User: My target is the protein component of ribonuclease P from Gammaproteobacteria, and my starting design is an antibody Fv.

Target: MTEANTETPSSHRFRHPSRIPDKASFGRVFKQANRSRDKMFTILYRDNRSNKARLGLAVSKKNCRKATGRNRLKRIIRESFRDEQGHLSGIDIVVLNQPAATNANNKALFLSLKKHWQHCSDQTPKTAG

Starting design: VH: QVQLQESGPGLVKPSETLSLTCTVSGFSDDLGVLHWVRQAPGKGLEWLGVINGDEYIDYNTPFTSRLTISVDTSKNQFSLKLSSVTAADTAVYYCARSDGGAFSHWGQGTLVTVSS VL: EIVLTQSPDFQSVTPKEKVTITCRASQSVSNYLHWYQQKPDQSPKLLIKHANQLASGIPSRFSGSGSGTDFTLTINSLEAEDAATYYCQQTHGDPFTFGQGTKLEIK

Predicted structure:
């Protein structure tokens, strides 16, 4: 099983937790997800019927063996999410790494993530519903 | 186009293990979110469980002690094992792939009869 | 568990007429309600996803509506090929559940 994300945001302009709060909420995303996949990441996402964007990380040892590599991917994912979370309101998002992400440069990783966030935003209505 | 095909024995003896495999084809590199569903003769549909890669598995509660779902990504296959079967487990078994919770692709189904 | 109750259980209908099938959930499923068509000896086929979105390749005479607990599948101008059993399914709660089915026959 992949590592569950329990880390809180360290700093950003949105102060309160931007994380999926519990195992049940993670499970719902995995079971009911829409999927967006490229060479670097698979993104699972689902509306959460709130006004918050929430992030979960499933950065696996299988696809990235070294802890320093996994920590690097987690930092890049969190940073990219923080920059875009205002546009992701009402979406629970779980990010899964692919093997190619391990050795990709930072520019490629941020470009991949930005494309994924836009897809999630475009496919998920944000208005009160 | 994504296609699913169930395979396995059509006859299983009581108390033995029902074992089925679903082969997924017509995709590039993403098996997706995969489910098993069954339908007893003349009855409705019953969801058995889900597997999402090797990262997530969940089972319908009555089956948690008897059901194992697994995936072999190298073969593009996922499997069902249901132990200690009785006549009540006689059904057509379907594999399915979902997107956003909707089961968009189904196998053709395979009838499994549990009989002596 | 969330129980889905369909109505009617069975309906014999004349071609070209409008058919309405309902699905009532025992608790809210938001818009995570899907409709399937199953012809004899065939697997189910997705018709409507997320209450009102027509699935790929499905004729426009099929439509869905509703949210929360009350949902409707409508077939405008029924065709002979629409003789089948129709199921609703919710994927909001655990476990995923299906309605008991509605069988349509053609007169």
């Amino acid at each position: 099983m992949t590592e569950a994300n329990t880390e809180t945001p360290s700093s950003h302009r949105f102060r309160h937790p931007s994380r999926i709060p519990d195992k049940a909420s993670f499970g719902r995303v995995f079971k009911q997800a829409n999927r967006s996949r490229d060479k670097m990441f698979t993104i699972l996402y689902r509306d959460n019927r709130s006004n918050k964007a929430r992030l979960g990380l499933a950065v696996s040892k299988k696809n990235c063996r070294k802890a320093t590599g996994r920590n690097r991917l987690k930092r890049i994912i969190r940073e990219s999410f923080r920059d875009e979370q205002g546009h992701l309101s009402g979406i629970d998002i779980v990010v899964l790494n692919q093997p190619a992400a391990t050795n990709a440069n930072n520019k490629a990783l941020f470009l991949s993530l930005k494309k994924h966030w836009q897809h999630c935003s475009d496919q998920t209505p944000k208005t009160a519903g | 186009q994504v296609q699913l095909q169930e395979s396995g024995p059509g006859l299983v003896k009581p108390s033995e293990t029902l074992s089925l495999t679903c082969t997924v084809s017509g995709f590039s590199d993403d098996l997706g979110v995969l489910h098993w569903v069954r339908q007893a003769p003349g009855k409705g549909l019953e969801w058995l469980g889900v597997i999402n890669g090797d990262e997530y598995i969940d089972y319908n509660t009555p089956f948690t002690s008897r059901l194992t779902i697994s995936v072999d990504t190298s073969k593009n296959q996922f499997s069902l094992k249901l132990s200690s079967v009785t006549a009540a487990d006689t059904a057509v078994y379907y594999c399915a792939r979902s997107d956003g919770g909707a089961f968009s692709h189904w196998g053709q189904g395979t009838l499994v009869t549990v009989s002596s | 568990e969330i129980v889905l109750t369909q109505s009617p259980d069975f309906q014999s209908v004349t071609p070209k007429e409008k058919v309405t099938i309902t699905c009532r959930a025992s608790q809210s499923v938001s818009n995570y309600l899907h409709w399937y068509q199953q012809k004899p000896d065939q697997s189910p086929k997705l018709l409507i996803k997320h209450a009102n979105q027509l699935a790929s390749g499905i004729p426009s005479r099929f439509s869905g509506s509703g949210s929360g607990t009350d949902f409707t599948l409508t077939i405008n101008s029924l065709e002979a090929e629409d003789a089948a059993t129709y199921y609703c399914q919710q994927t909001h709660g655990d476990p995923f559940t299906f309605g008991q089915g509605t069988k349509l026959e053609i007169k």

How does the antibody sit?

Advisor: It centers on target residues Phe30 to Arg37, with each chain numbered sequentially rather than by an antibody scheme. Heavy-chain Asp58 and light-chain Asp94 form salt bridges with target Lys31, while heavy-chain Asp30 and Asp54 pair with target Arg35 and Lys62, respectively. Heavy-chain Asn52 and Tyr56, in CDR-H2, lie against target Phe30. All structures and outcomes here are computed predictions, untested by experiment.

User: What does heavy-chain D29V + heavy-chain N52Y + light-chain F96K do?

Advisor: Asp29 grazes target Arg37, Asn52 hydrogen-bonds to target Arg35 and the Phe30 backbone, and Phe96 rests against target Lys31 and Gln32. The combination is predicted to impair binding severely. No reliable pose emerges. Tyrosine may crowd its site and lysine may repel target Lys31, but their effects cannot be separated.

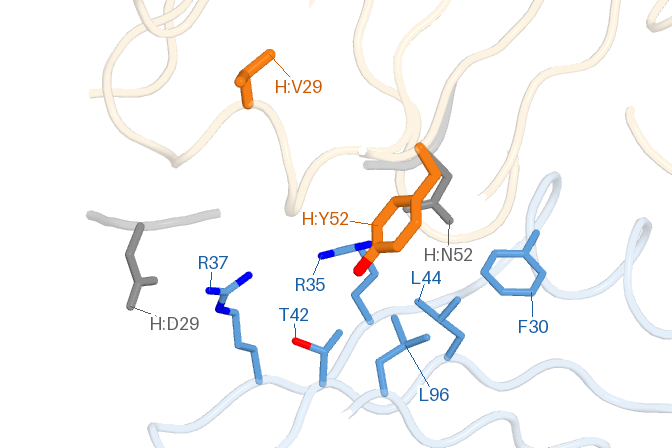
Heavy-chain N52Y + D29V are overlaid on the earlier pose near target Phe30, Arg35 and Arg37, with old side chains gray, new ones orange and target residues blue. Only one of the repeated predictions is pictured each time, with dashes for its possible hydrogen bonds; the text counts only contacts that most of the models share.

User: And heavy-chain Y56E?

Advisor: Tyr56 lies across target Gly27, Phe30 and Lys31. Glutamate here is expected to hurt badly. The antibody cannot be placed with confidence, plausibly because a charged group is a poor substitute for a broad ring against this surface.

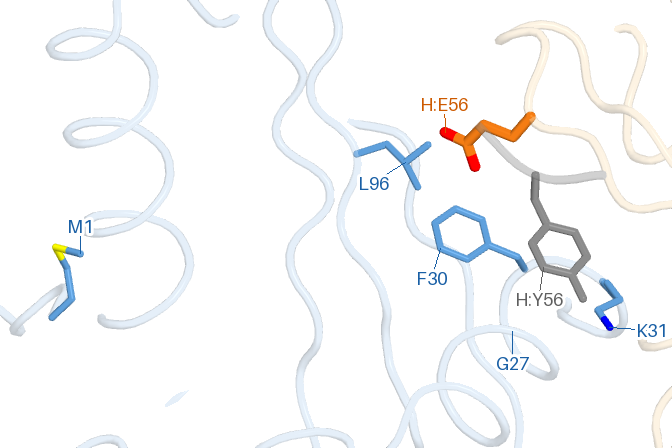
Heavy-chain Y56E is shown with target Gly27, Phe30 and Lys31.

User: What about heavy-chain D58E?

Advisor: Asp58 pairs with target Lys31. The mutation is predicted to be tolerated, without a gain, so it is not kept. Glutamate preserves the salt bridge and adds contact with that lysine, suggesting that either length of acid fits.

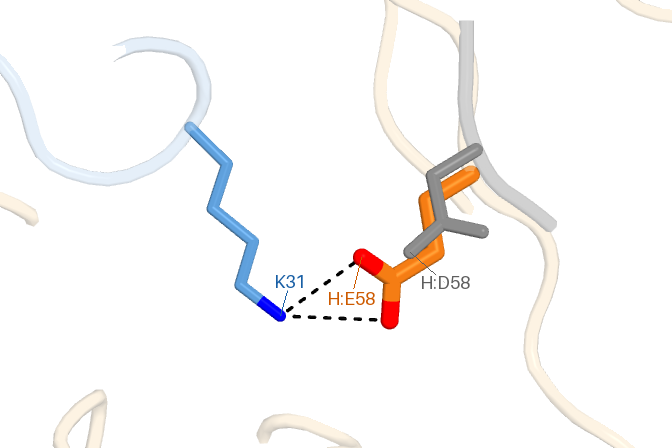
Heavy-chain D58E appears beside target Lys31.

User: How does heavy-chain Y56I fare?

Advisor: This again replaces the ring covering target Gly27, Phe30 and Lys31, and it is predicted to be damaging. Of those partners, isoleucine reaches only Phe30. Being nonpolar probably suits the site better than glutamate's charge, but does not make up for tyrosine's breadth.

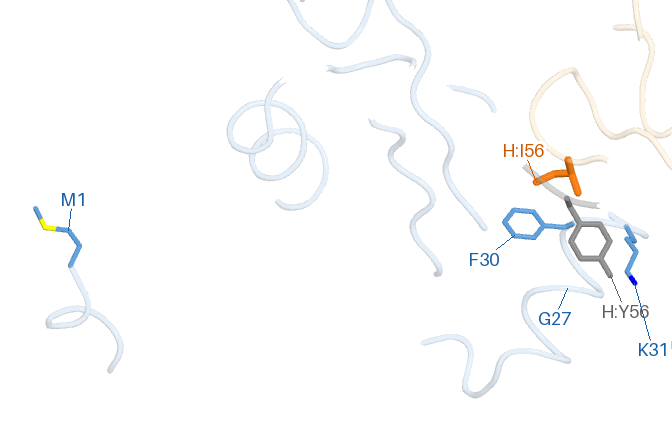
Heavy-chain Y56I is drawn with target Gly27, Phe30 and Lys31.

User: What happens with heavy-chain N52P?

Advisor: Asn52 touches target Phe30 and hydrogen-bonds to its backbone and to target Arg35. Proline is predicted to impair binding. It still touches Phe30 and bonds to Arg35 through its own backbone, but cannot donate the hydrogen bond to Phe30. Heavy-chain Asp54 and Asp58 also lose their salt bridges, and heavy-chain Tyr56 leaves target Lys31, so proline may distort the loop.

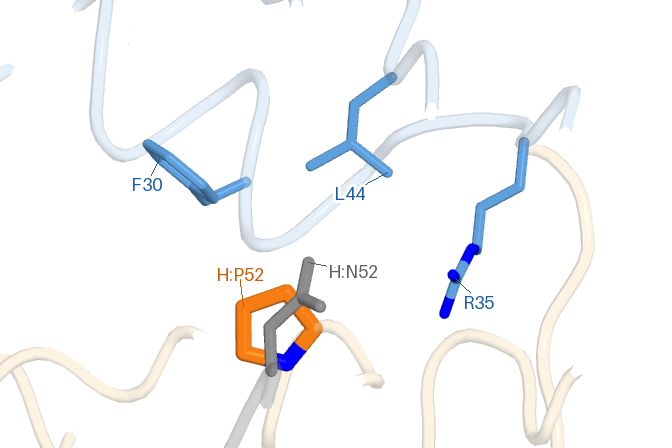
Heavy-chain N52P is shown among target Phe30, Arg35 and Leu44.

User: And heavy-chain D58Q + heavy-chain G100F + light-chain T91H?

Advisor: Asp58 pairs with target Lys31, while the backbones of Gly100 and Thr91 hydrogen-bond to target Ala33 and Gln32, respectively. This design is predicted to be highly damaging, leaving the start as the working design. With no trustworthy pose, the lost charge and added bulk are only possible causes.

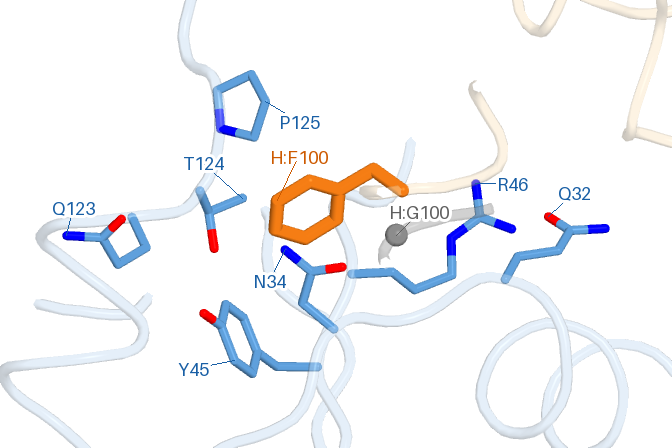
Heavy-chain G100F appears with target Gln32, Asn34, Tyr45 and Arg46.

User: What does heavy-chain N52S do?

Advisor: It shortens the side chain linking target Arg35 and the Phe30 backbone. Serine is predicted to improve binding, and this becomes the working design. Both hydrogen bonds and the contact with Phe30 survive, and heavy-chain Glu55 gains a salt bridge to Arg35. The smaller residue may leave room for that pair to meet.

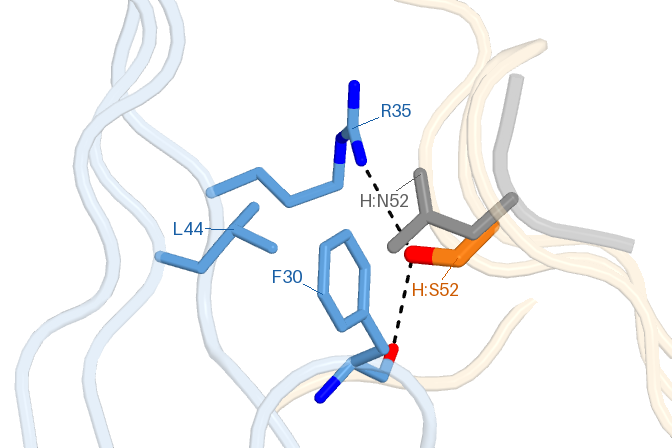
Heavy-chain N52S is drawn with target Phe30, Arg35 and Leu44.

User: How about heavy-chain G100L?

Advisor: In the working design, the backbone of Gly100, in CDR-H3, hydrogen-bonds to target Asn34. Leucine is expected neither to help nor to hurt, so glycine stays. The new residue keeps that bond and lies against target Ala33, Asn34 and Arg46. There seems to be room for it, though the contacts do not explain why filling that room brings no gain.

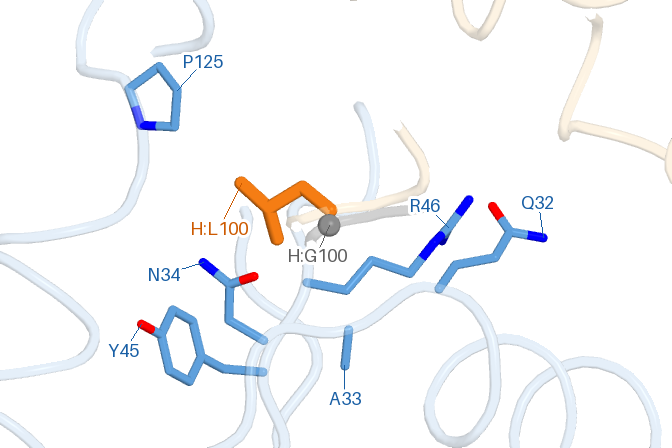
Heavy-chain G100L is shown near target Ala33, Asn34 and Arg46.

User: And heavy-chain S52Q?

Advisor: Ser52 hydrogen-bonds to target Arg35 and the Phe30 backbone. Glutamine is predicted to impair binding sharply. It touches target Phe30 and Leu44 but makes neither bond, and the salt bridge from heavy-chain Glu55 disappears. It is probably too long to position its polar end here.

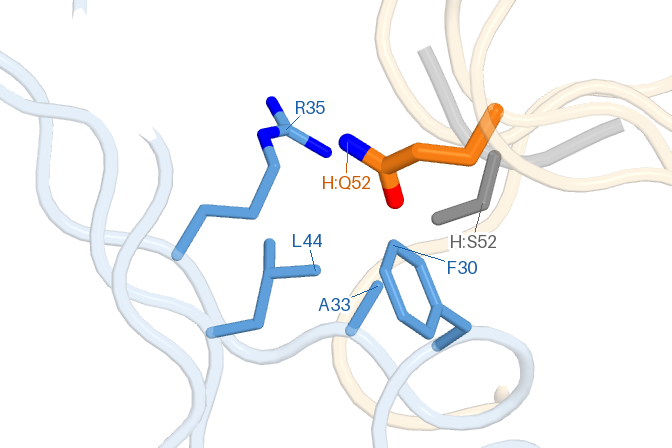
Heavy-chain S52Q appears among target Phe30, Arg35 and Leu44.

User: What happens with heavy-chain G32Y?

Advisor: Gly32, in CDR-H1, only brushes target Arg35. Tyrosine is predicted to be tolerated, with no advantage, and is not carried forward. It finds no stable partner on the target, and the pose shifts. Heavy-chain Leu31 gains contacts with target Arg35 and Leu44 while heavy-chain Asp29, Asp30 and Val33 lose some, so the changes may cancel.

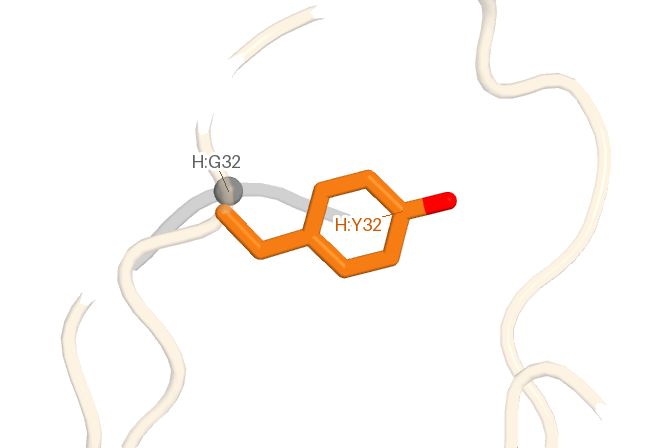
Heavy-chain G32Y is shown with the old antibody overlaid on the new pose.

User: What about heavy-chain D29E + heavy-chain G32A + light-chain D94E?

Advisor: The Asp29 backbone hydrogen-bonds to target Arg37, Gly32 skims target Arg35, and Asp94 pairs with target Lys31. Together these mutations are expected to hurt greatly. Glu94 keeps its salt bridge and Ala32 remains marginal, but Glu29 has no lasting target contact, and heavy-chain Asp30 loses its bridge to Arg35. That hints at a disturbed CDR-H1, without isolating any one mutation.

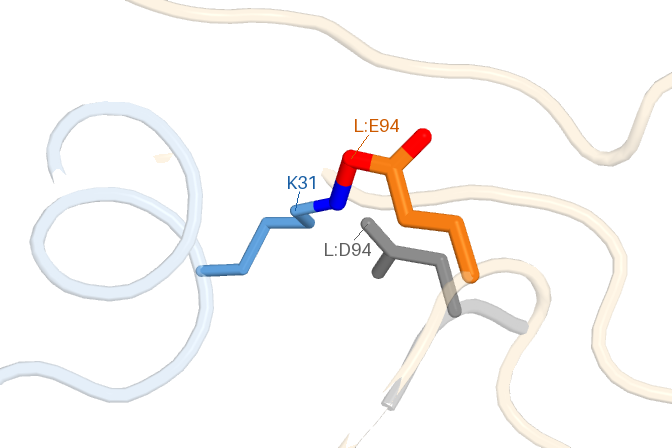
Light-chain D94E is drawn beside target Lys31.

User: How does light-chain D94W fare?

Advisor: Asp94, in CDR-L3, offers a negative charge to target Lys31. Tryptophan is predicted to be damaging. It rests against the lysine, but that contact apparently cannot compensate for the lost salt bridge.

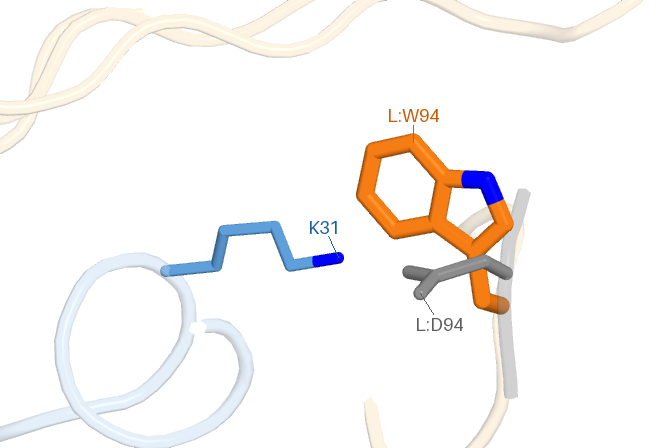
Light-chain D94W appears next to target Lys31.

User: And heavy-chain D99E + G100L + G101A?

Advisor: Asp99 lightly touches target Asn34, the Gly100 backbone bonds to that same residue, and Gly101 shares a backbone-to-backbone hydrogen bond with target Gln32. The set is predicted to be advantageous, and all three join heavy-chain N52S in the working design. Glu99 stays peripheral and both bonds persist. Leu100 now covers target Ala33, Asn34 and Arg46, and Ala101 nestles against Gln32. Replacing two glycines may steady the loop while filling space. Since G100L alone makes no difference, the gain seems to need at least one of the other mutations, with or without leucine.

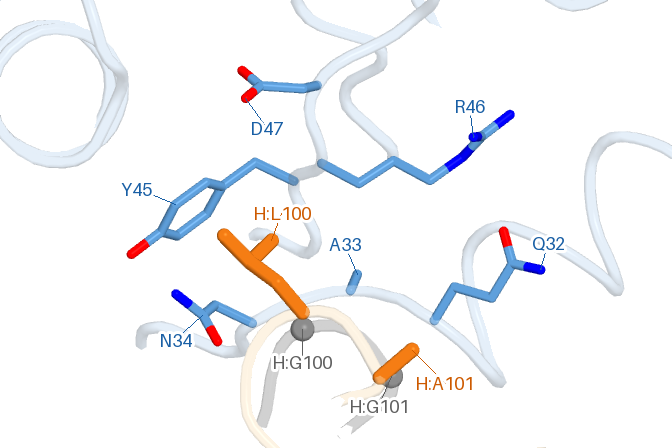
Heavy-chain G100L + G101A are shown with target Gln32, Ala33, Asn34 and Arg46.

User: What does heavy-chain V33N + heavy-chain D58S + light-chain H92R do?

Advisor: Val33 sits against target Lys31 and Arg35, Asp58 pairs with that lysine, and His92 grazes target Gln32. This design is predicted to impair binding severely and is dropped. It has no dependable pose to interpret. Removing an acid and adding arginine near a basic patch could be costly, as could losing valine's nonpolar contact.

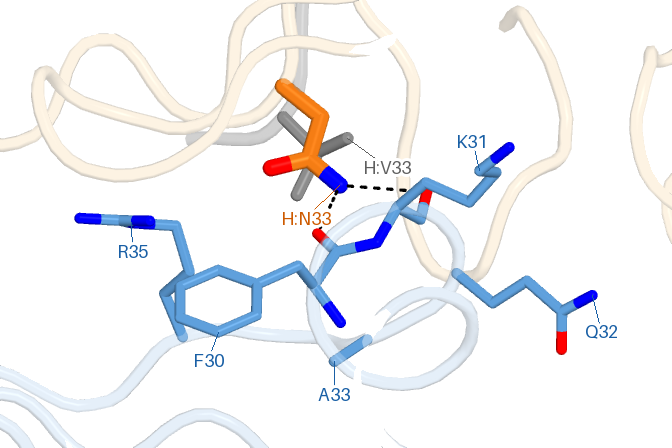
Heavy-chain V33N is drawn with target Phe30, Lys31 and Arg35.

User: Which design is best overall?

Advisor: The one carrying heavy-chain N52S + D99E + G100L + G101A. It is predicted to improve binding greatly over the start, and its interface is modelled with confidence.

Final design: VH: QVQLQESGPGLVKPSETLSLTCTVSGFSDDLGVLHWVRQAPGKGLEWLGVISGDEYIDYNTPFTSRLTISVDTSKNQFSLKLSSVTAADTAVYYCARSELAAFSHWGQGTLVTVSS VL: EIVLTQSPDFQSVTPKEKVTITCRASQSVSNYLHWYQQKPDQSPKLLIKHANQLASGIPSRFSGSGSGTDFTLTINSLEAEDAATYYCQQTHGDPFTFGQGTKLEIK

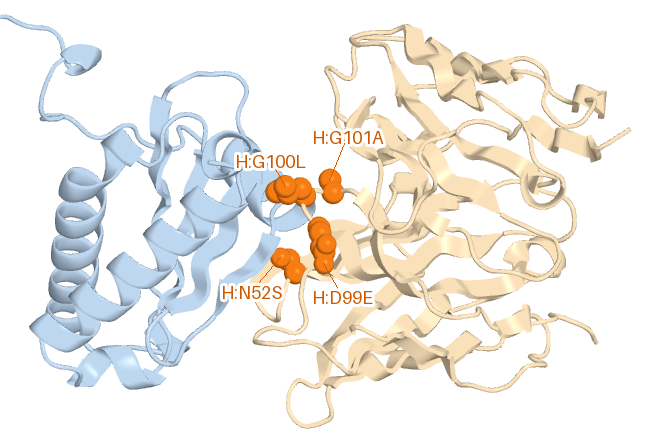
The whole final complex shows the target in pale blue and the antibody in pale orange, with side chains that differ from the start as orange spheres.

User: So what does this target want from a binder?

Advisor: The predictions favor acids facing its basic residues: heavy-chain Asp58 (or glutamate) and light-chain Asp94 at target Lys31, heavy-chain Asp30 at target Arg35 and Arg37, heavy-chain Glu55 at target Arg35, and heavy-chain Asp54 at target Lys62. Beside target Phe30, they favor a small hydrogen-bonding side chain at heavy-chain 52, with serine the best tried, and tyrosine's broad ring at heavy-chain 56. Along target Gln32 to Asn34, they favor backbone hydrogen bonds supported by nonpolar contact from heavy-chain Leu100 and Ala101, as a set with Glu99.

They argue against proline or glutamine at heavy-chain 52, glutamate or isoleucine at heavy-chain 56, and trading the charge at light-chain 94 for bulk. Extra contact alone is not reliably expected to help, least of all when it costs a hydrogen bond or salt bridge.